User: The target is a DivIVA domain protein from Streptosporangiaceae: MFRPARFGMGYHEDEVDAFLDRVVATLRGTAEHPLTAQDVRDAMFTTVVLRTGYAIDEVDALLAEIAGLLERHGTPPCRQAVKRA
The starting nanobody, numbered sequentially, is: QVQLVESGGGSVQAGGSLRLSCAASGRTDDISKMAWFRQAPGKERENVAVIHPFFRLTYYAESVKGRFTISRDNAKNTVYLQMNSLKPEDTAVYYCAARRFFSGSSRSASGYDYWGQGTQVTVSS

The predicted pose of the binder on its target:
């Protein structure tokens, strides 16, 4: 009987937009501090209730896609090869 | 600099459809987010829909959900607003707006750096 609450919940738009700016800079190779896949997975945003923030499910799905992209694109091939004893 | 030019406005009877276009030119690689706003006489300018050119993340005002669709043609740097099931309360001047990367962000008009001239939409009963 507990229906999921009718939340109207979303992520704070300013925070999501600022983070996505950093994602694009990372993908373009112009970021001073490129994001890793783990950084994207660890991203946290303020939630807003009964407001017009970005839909949580949409943002979470997008971040999962981005993290996968960064693993293929941003994982250095030589990182495993440069490990030393 | 970015220049935005709207087109596609006009008059239509209630229940009809219109498609607005916003062509972006100039430094379009600096655009992180685009939006449509509208302003009816005597009212404040309000956000209608938002699109991110690099992601499939959109937003719609509650008053237009299910009736309006924002979309983008990356090859033409053009954003569209398909407006279906139009109502007289949709009558307004519609503006295209764009936000730069690393600019402040807000759903309100203050969150956007570039604006078009506006295109009139009139929906008659």
């Amino acid at each position: 009987m507990f229906r999921p609450a009718r939340f109207g919940m979303g992520y704070h738009e300013d925070e999501v937009d600022a983070f996505l700016d950093r994602v694009v800079a990372t993908l373009r190779g112009t970021a001073e501090h490129p994001l890793t896949a783990q950084d994207v997975r660890d991203a946290m945003f303020t939630t807003v209730v009964l407001r017009t923030g970005y839909a949580i499910d949409e943002v979470d799905a997008l971040l999962a896609e981005i993290a996968g992209l960064l693993e293929r694109h941003g994982t250095p091939p030589c990182r495993q090869a440069v490990k030393r004893a | 600099q970015v220049q935005l030019v709207e087109s596609g406005g006009g008059s239509v009877q209630a229940g009809g459809s219109l498609r607005l276009s916003c062509a972006a030119s100039g430094r379009t690689d600096d655009i992180s987010k685009m939006a449509w706003f509208r302003q009816a006489p005597g009212k404040e300018r309000e956000n209608v829909a938002v699109i991110h050119p690099f992601f499939r993340l959109t937003y719609y005002a509650e008053s237009v959900k299910g009736r309006f669709t924002i979309s983008r043609d990356n090859a033409k740097n053009t954003v569209y607003l398909q407006m279906n099931s139009l109502k007289p309360e949709d009558t307004a001047v519609y503006y295209c707006a764009a936000r730069r990367f690393f600019s402040g962000s807000s759903r309100s008009a203050s969150g956007y750096d570039y604006w078009g001239q506006g295109t009139q939409v009139t929906v008659s009963s």

Expert: All structures and outcomes here, whether gains, losses or ties, are computed rather than measured.

User: Would Phe101→Arg with Phe102→Tyr make the nanobody better?

Expert: Probably not; it looks far worse. Both CDR3 rings originally rest against target Asp21, with Phe101 also covering Val24 and Phe102 reaching Arg22. The variant has no reliable placement, perhaps because charged arginine suits the greasy valine poorly.

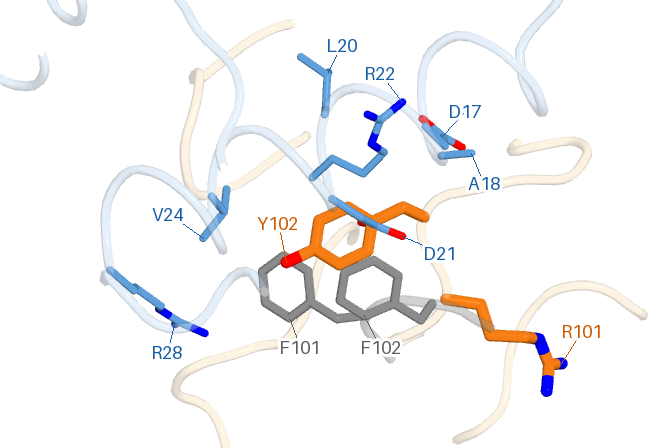
Phe101→Arg and Phe102→Tyr overlaid on the earlier pose near target Asp21, Arg22 and Val24, with old side chains gray, new orange and target residues blue. Only one of the repeated predictions is pictured each time, with dashes for its possible hydrogen bonds; some don't hold up in repeat predictions, and the text doesn't count them.

User: Is Phe55→Val with Phe101→Arg an upgrade over the running best?

Expert: No, it's a large predicted downgrade, without a dependable pose. Phe55 in CDR2 fills a hydrophobic patch of target Leu20, Val23, Val24, Leu62 and Ile66. Valine may be too short, though Arg101 could again be responsible.

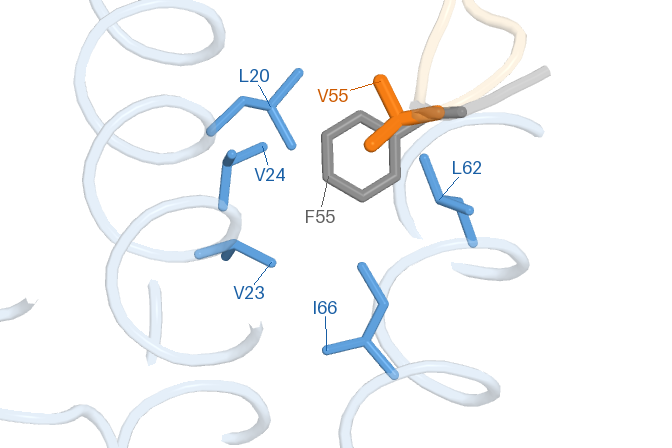
Phe55→Val beside target Leu20, Val24, Leu62 and Ile66.

User: Do Asp29→Phe and Ser108→Leu cost us any binding?

Expert: Yes, much of the predicted binding is lost, and docking becomes uncertain. Asp29 in CDR1 hydrogen-bonds to target Arg28 through its backbone, while Ser108 has no steady contact, so the contacts don't explain this.

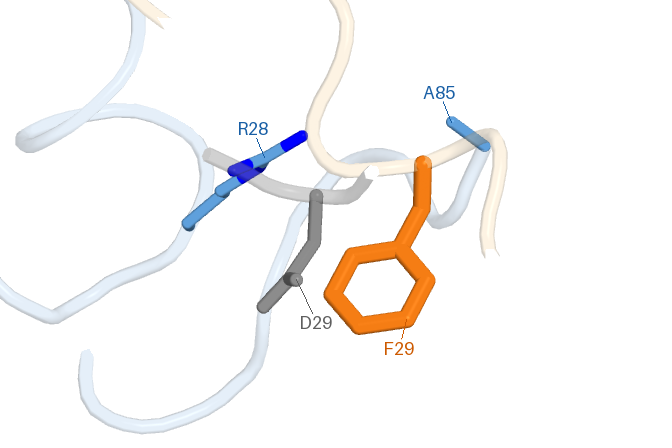
Asp29→Phe near target Arg28.

User: Explain whether Phe55→Met, Phe101→His and Ser105→His together gain or lose affinity.

Expert: They lose predicted affinity. Met55 retains only target Leu62 and Ile66, suggesting it covers less than the ring. His101 hydrogen-bonds to target Asp21, but His105 drops serine's bond to Asp17. The nanobody's Phe54 also leaves target Val24.

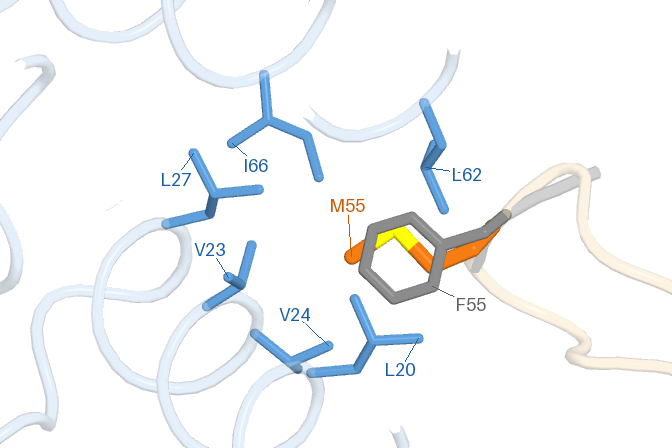
Phe55→Met among target Leu20, Val24, Leu62 and Ile66.

User: Is binding enhanced by Pro53→Ala with Arg107→Ser?

Expert: Yes, enhanced in the prediction, making this the running best. Position 53 has no steady contact either way, and Ser107 only grazes target Glu13 and Thr52, where arginine packed. The loops may settle differently: Phe101 gains target Arg28 and Ser106's backbone bonds to Asp14, although His52 loses its hydrogen bonds.

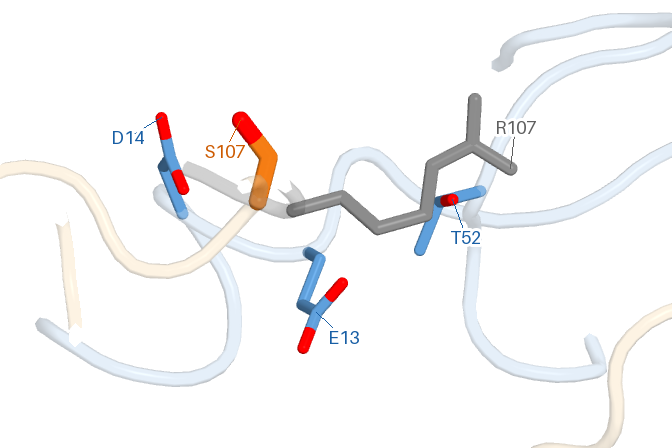
Arg107→Ser near target Glu13, Asp14 and Thr52.

User: Would His52→Arg with Phe102→Gly improve the binder?

Expert: Probably not; it looks worse. Where histidine merely brushed target Leu20, Arg52 forms salt bridges with Asp17 and Asp21. However, Gly102 keeps only its backbone bond to Asp21, and losing the ring's packing may outweigh those bridges.

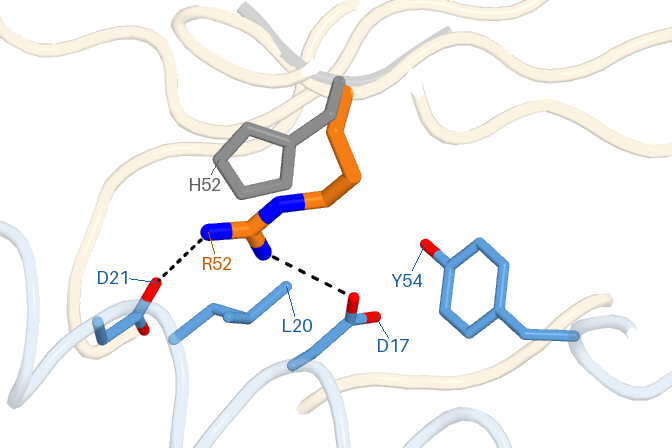
His52→Arg beside target Asp17, Leu20, Asp21 and Tyr54.

User: Is His52→Arg with Phe101→Tyr an upgrade?

Expert: No, it's a sideways move in the prediction, so neither is kept. Tyr101 covers target Asp21, Val24 and Arg28 as phenylalanine did. Arg52 again bridges both aspartates, without a net benefit.

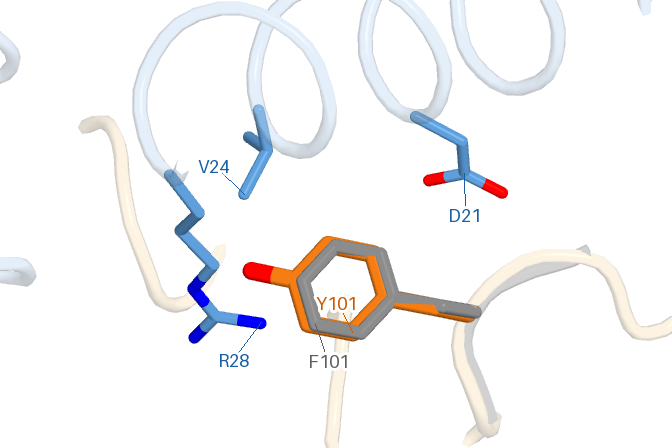
Phe101→Tyr against target Asp21, Val24 and Arg28.

User: Does Lys33→Ala with His52→Arg cost us anything?

Expert: No, it gains predicted binding and becomes the running best. Ala33 gives up lysine's salt bridges to target Glu13 and Asp17, while Arg52 bridges Asp17 and Asp21 and packs against Leu20 and Tyr54. Both earlier Arg52 variants retained Lys33, so the two positive side chains may have competed for Asp17.

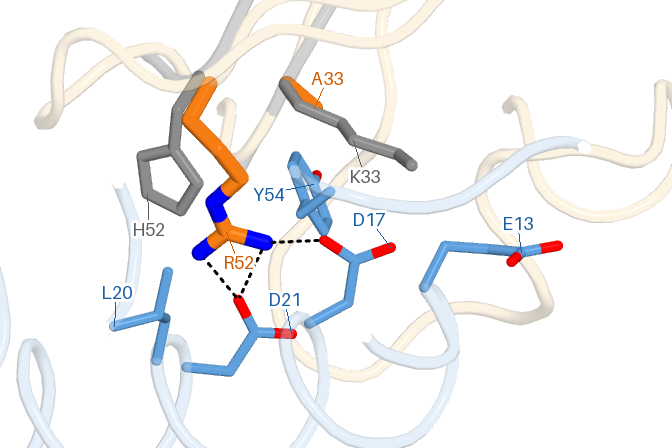
Lys33→Ala and His52→Arg near target Glu13, Asp17 and Asp21.

User: Explain how Arg99→Gly with Ser106→Thr affects affinity.

Expert: Predicted affinity falls sharply, and no convincing complex emerges. Glycine cannot replace Arg99's salt bridge to target Asp21, and threonine's extra methyl might disturb the hydrogen bond Ser106 now makes to Asp17.

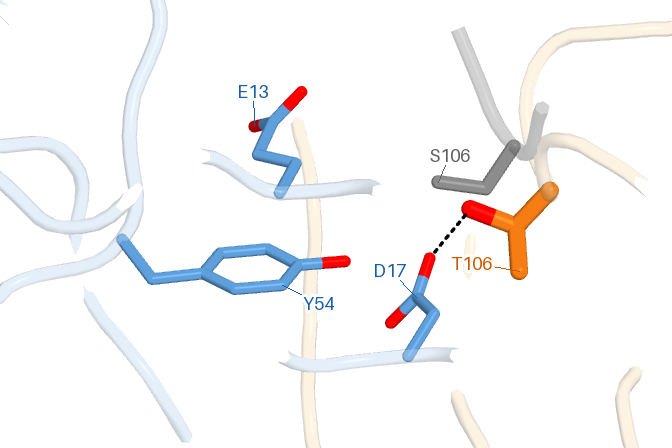
Ser106→Thr near target Glu13 and Asp17.

User: Is binding enhanced by Ser32→Arg with Thr58→Ser?

Expert: No, it is greatly diminished in the prediction, with no settled pose. Ser32 only skims target Asp21, and Thr58 skims target Tyr54 and Glu58. Such light contacts explain little, though arginine might crowd the interface.

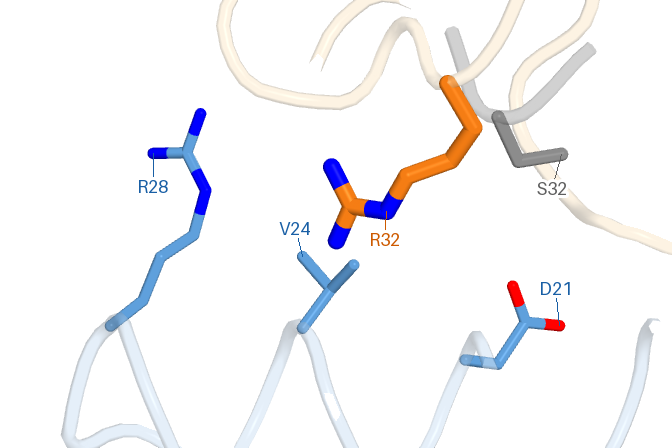
Ser32→Arg near target Asp21, Val24 and Arg28.

User: Would Val50→Ile, Phe55→Tyr and Ser107→Asn make the binder better?

Expert: Probably not; it looks far worse and cannot be placed reliably. Val50 lies lightly against target Tyr54, and Ser107 now hydrogen-bonds to Glu13. Tyr55 might push a hydroxyl into the hydrophobic patch, but its effect isn't isolated.

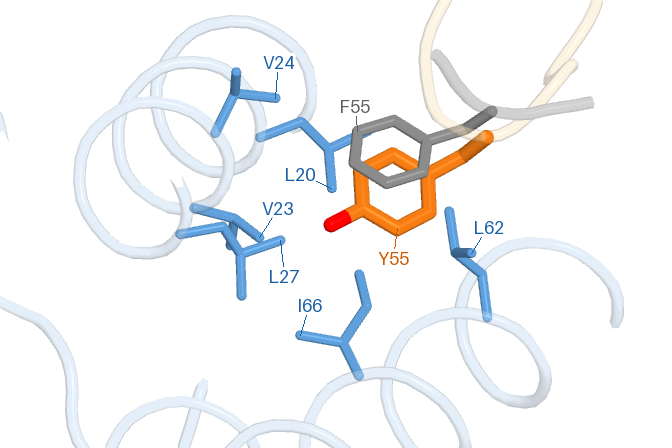
Phe55→Tyr overlaid on the earlier pose near target Leu20, Val24, Leu62 and Ile66.

User: Is Arg99→Lys with Ser107→Gly an upgrade?

Expert: No, it's a predicted downgrade. Lys99 stays positive but loses the salt bridge to target Asp21, suggesting arginine's reach and shape matter. Gly107 also lacks serine's hydrogen bond to Glu13.

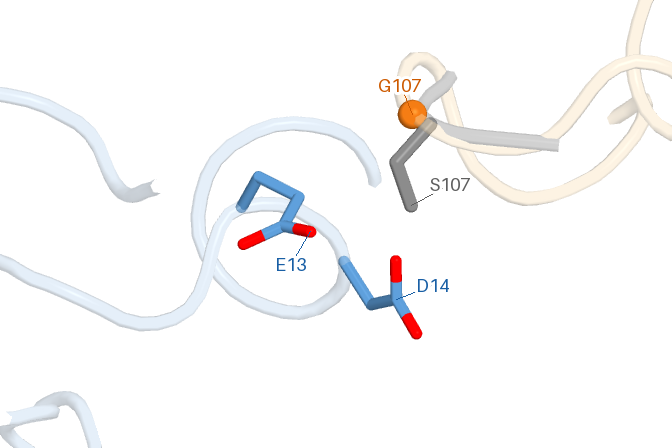
Ser107→Gly near target Glu13 and Asp14.

User: Do Ser32→Arg, Phe55→Glu and Leu57→Phe cost us binding?

Expert: Yes, the predicted loss is large, leaving no trustworthy pose. Glu55 would bury a charge in the hydrophobic patch. Phe57 may overfill leucine's place against target Tyr54, Glu58, Val59 and Leu62, and Arg32 remains suspect.

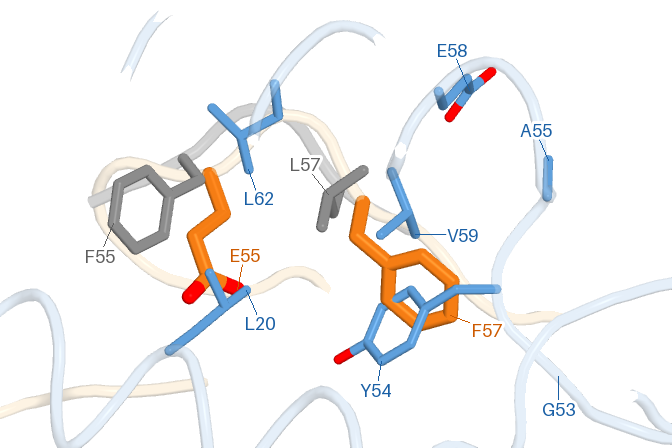
Phe55→Glu and Leu57→Phe overlaid on the earlier pose near target Leu20, Tyr54, Val59 and Leu62.

User: Explain whether Phe54→Tyr with Ser108→Leu gains or loses affinity.

Expert: It loses much of its predicted affinity, and its placement is unclear. The nanobody's Phe54 packs against target Val24 and Arg28, where a hydroxyl may fit badly. Ser108 has no steady contact, yet both variants carrying Leu108 fare poorly, so either substitution could be responsible.

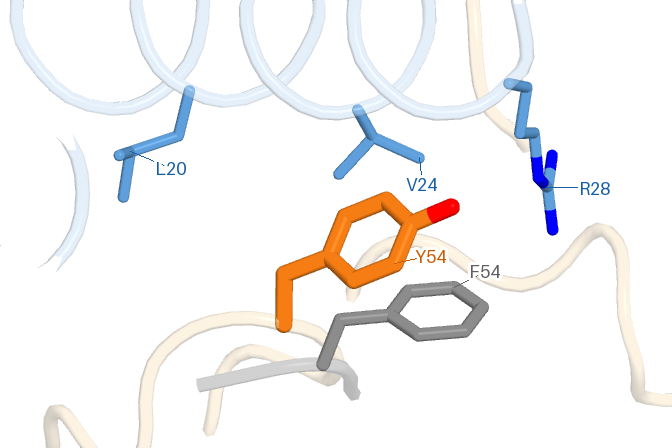
Phe54→Tyr overlaid on the earlier pose near target Val24 and Arg28.

User: Is binding enhanced by Arg52→Phe, Phe55→Tyr and Ser106→Tyr?

Expert: No, predicted binding is strongly diminished, without a credible docking. Phe52 cannot form salt bridges with target Asp17 and Asp21, Tyr55 again adds polarity to the hydrophobic patch, and Tyr106 may be too bulky for serine's place beside Asp17.

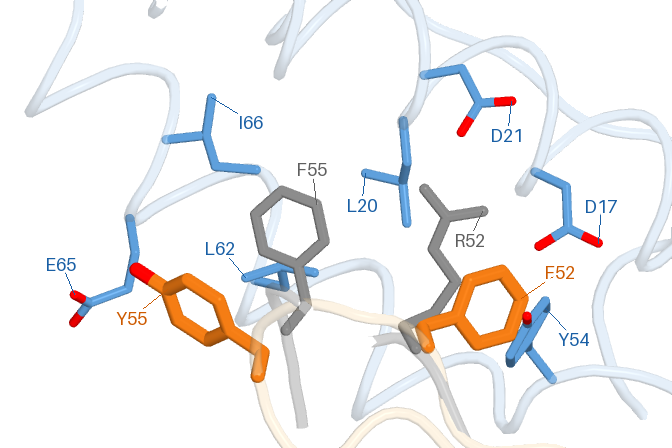
Arg52→Phe and Phe55→Tyr overlaid on the earlier pose near target Asp17, Asp21 and Leu62.

User: Would Arg99→Lys, Phe101→Gln and Ser107→Gly improve the binder?

Expert: Probably not; it looks far worse, with no dependable pose. Lys99 and Gly107 together were already unfavorable but still docked. Adding Gln101 deepens the loss, which supports needing a ring over target Asp21, Val24 and Arg28.

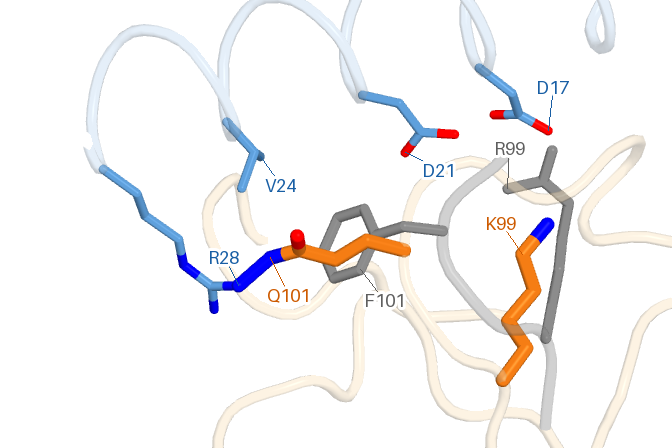
Arg99→Lys and Phe101→Gln overlaid on the earlier pose near target Asp21, Val24 and Arg28.

User: Are Asp29→Lys, Arg56→Pro and Phe101→Tyr together an upgrade?

Expert: Yes, a predicted upgrade, and all are kept. Lys29 preserves the backbone bond to target Arg28, Tyr101 preserves the ring's contacts, and Pro56 gives up a faint touch on Glu58. The nanobody's Phe54 and Phe55 both gain target Leu27, though Phe55 leaves Leu20 and Leu57 leaves Val59. Proline may stiffen CDR2 helpfully, but no single substitution can be credited.

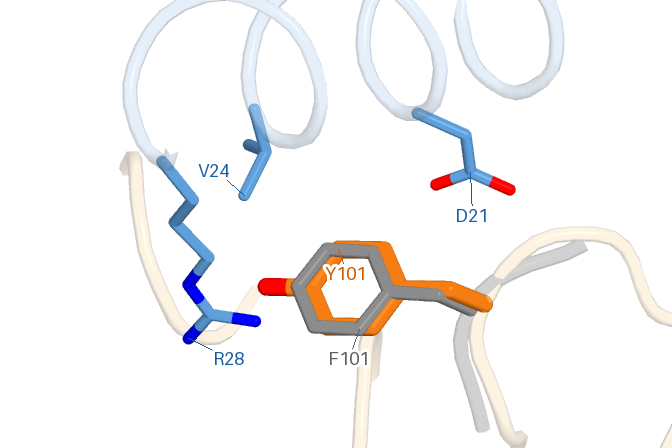
Phe101→Tyr beside target Asp21, Val24 and Arg28.

User: Which design is best overall?

Expert: That variant, which has a confidently modelled interface and is predicted to be far better than the start. It carries Asp29→Lys, Lys33→Ala, His52→Arg, Pro53→Ala, Arg56→Pro, Phe101→Tyr and Arg107→Ser.

Its sequence is: QVQLVESGGGSVQAGGSLRLSCAASGRTKDISAMAWFRQAPGKERENVAVIRAFFPLTYYAESVKGRFTISRDNAKNTVYLQMNSLKPEDTAVYYCAARRYFSGSSSSASGYDYWGQGTQVTVSS

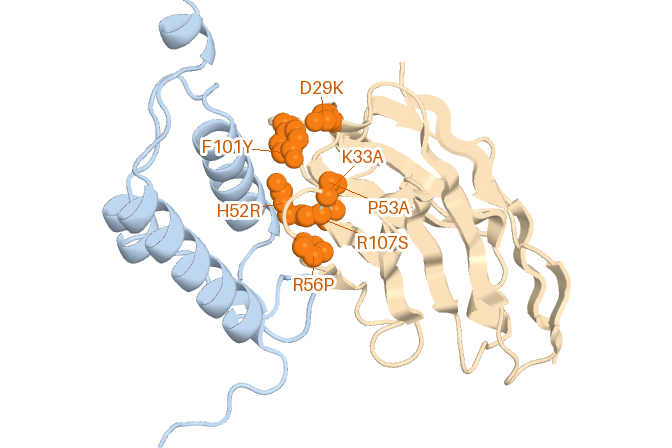
The final complex, with the target pale blue, the nanobody pale orange and changed side chains as orange spheres.

User: What does this target want from a binder?

Expert: The predictions favor hydrophobic side chains over the target's Val23, Val24, Leu27, Leu62 and Ile66, supplied by the nanobody's Phe54, Phe55 and neighboring Leu57. They also favor rings around target Asp21: phenylalanine or tyrosine at nanobody position 101, and phenylalanine at 102.

The target's acidic face appears to want well-placed partners. Nanobody Arg52, accompanied by Ala33, bridges Asp17 and Asp21, while Arg99 also bridges Asp21. Small serines at 105, 106 and 107 hydrogen-bond to target Asp14, Asp17 and Glu13, respectively.

Although these substitutions come in combinations, the predictions argue against smaller or more polar residues at nanobody position 55, nonaromatic residues at 101 or 102, replacing Arg99, and added bulk at 32, 106 or 108.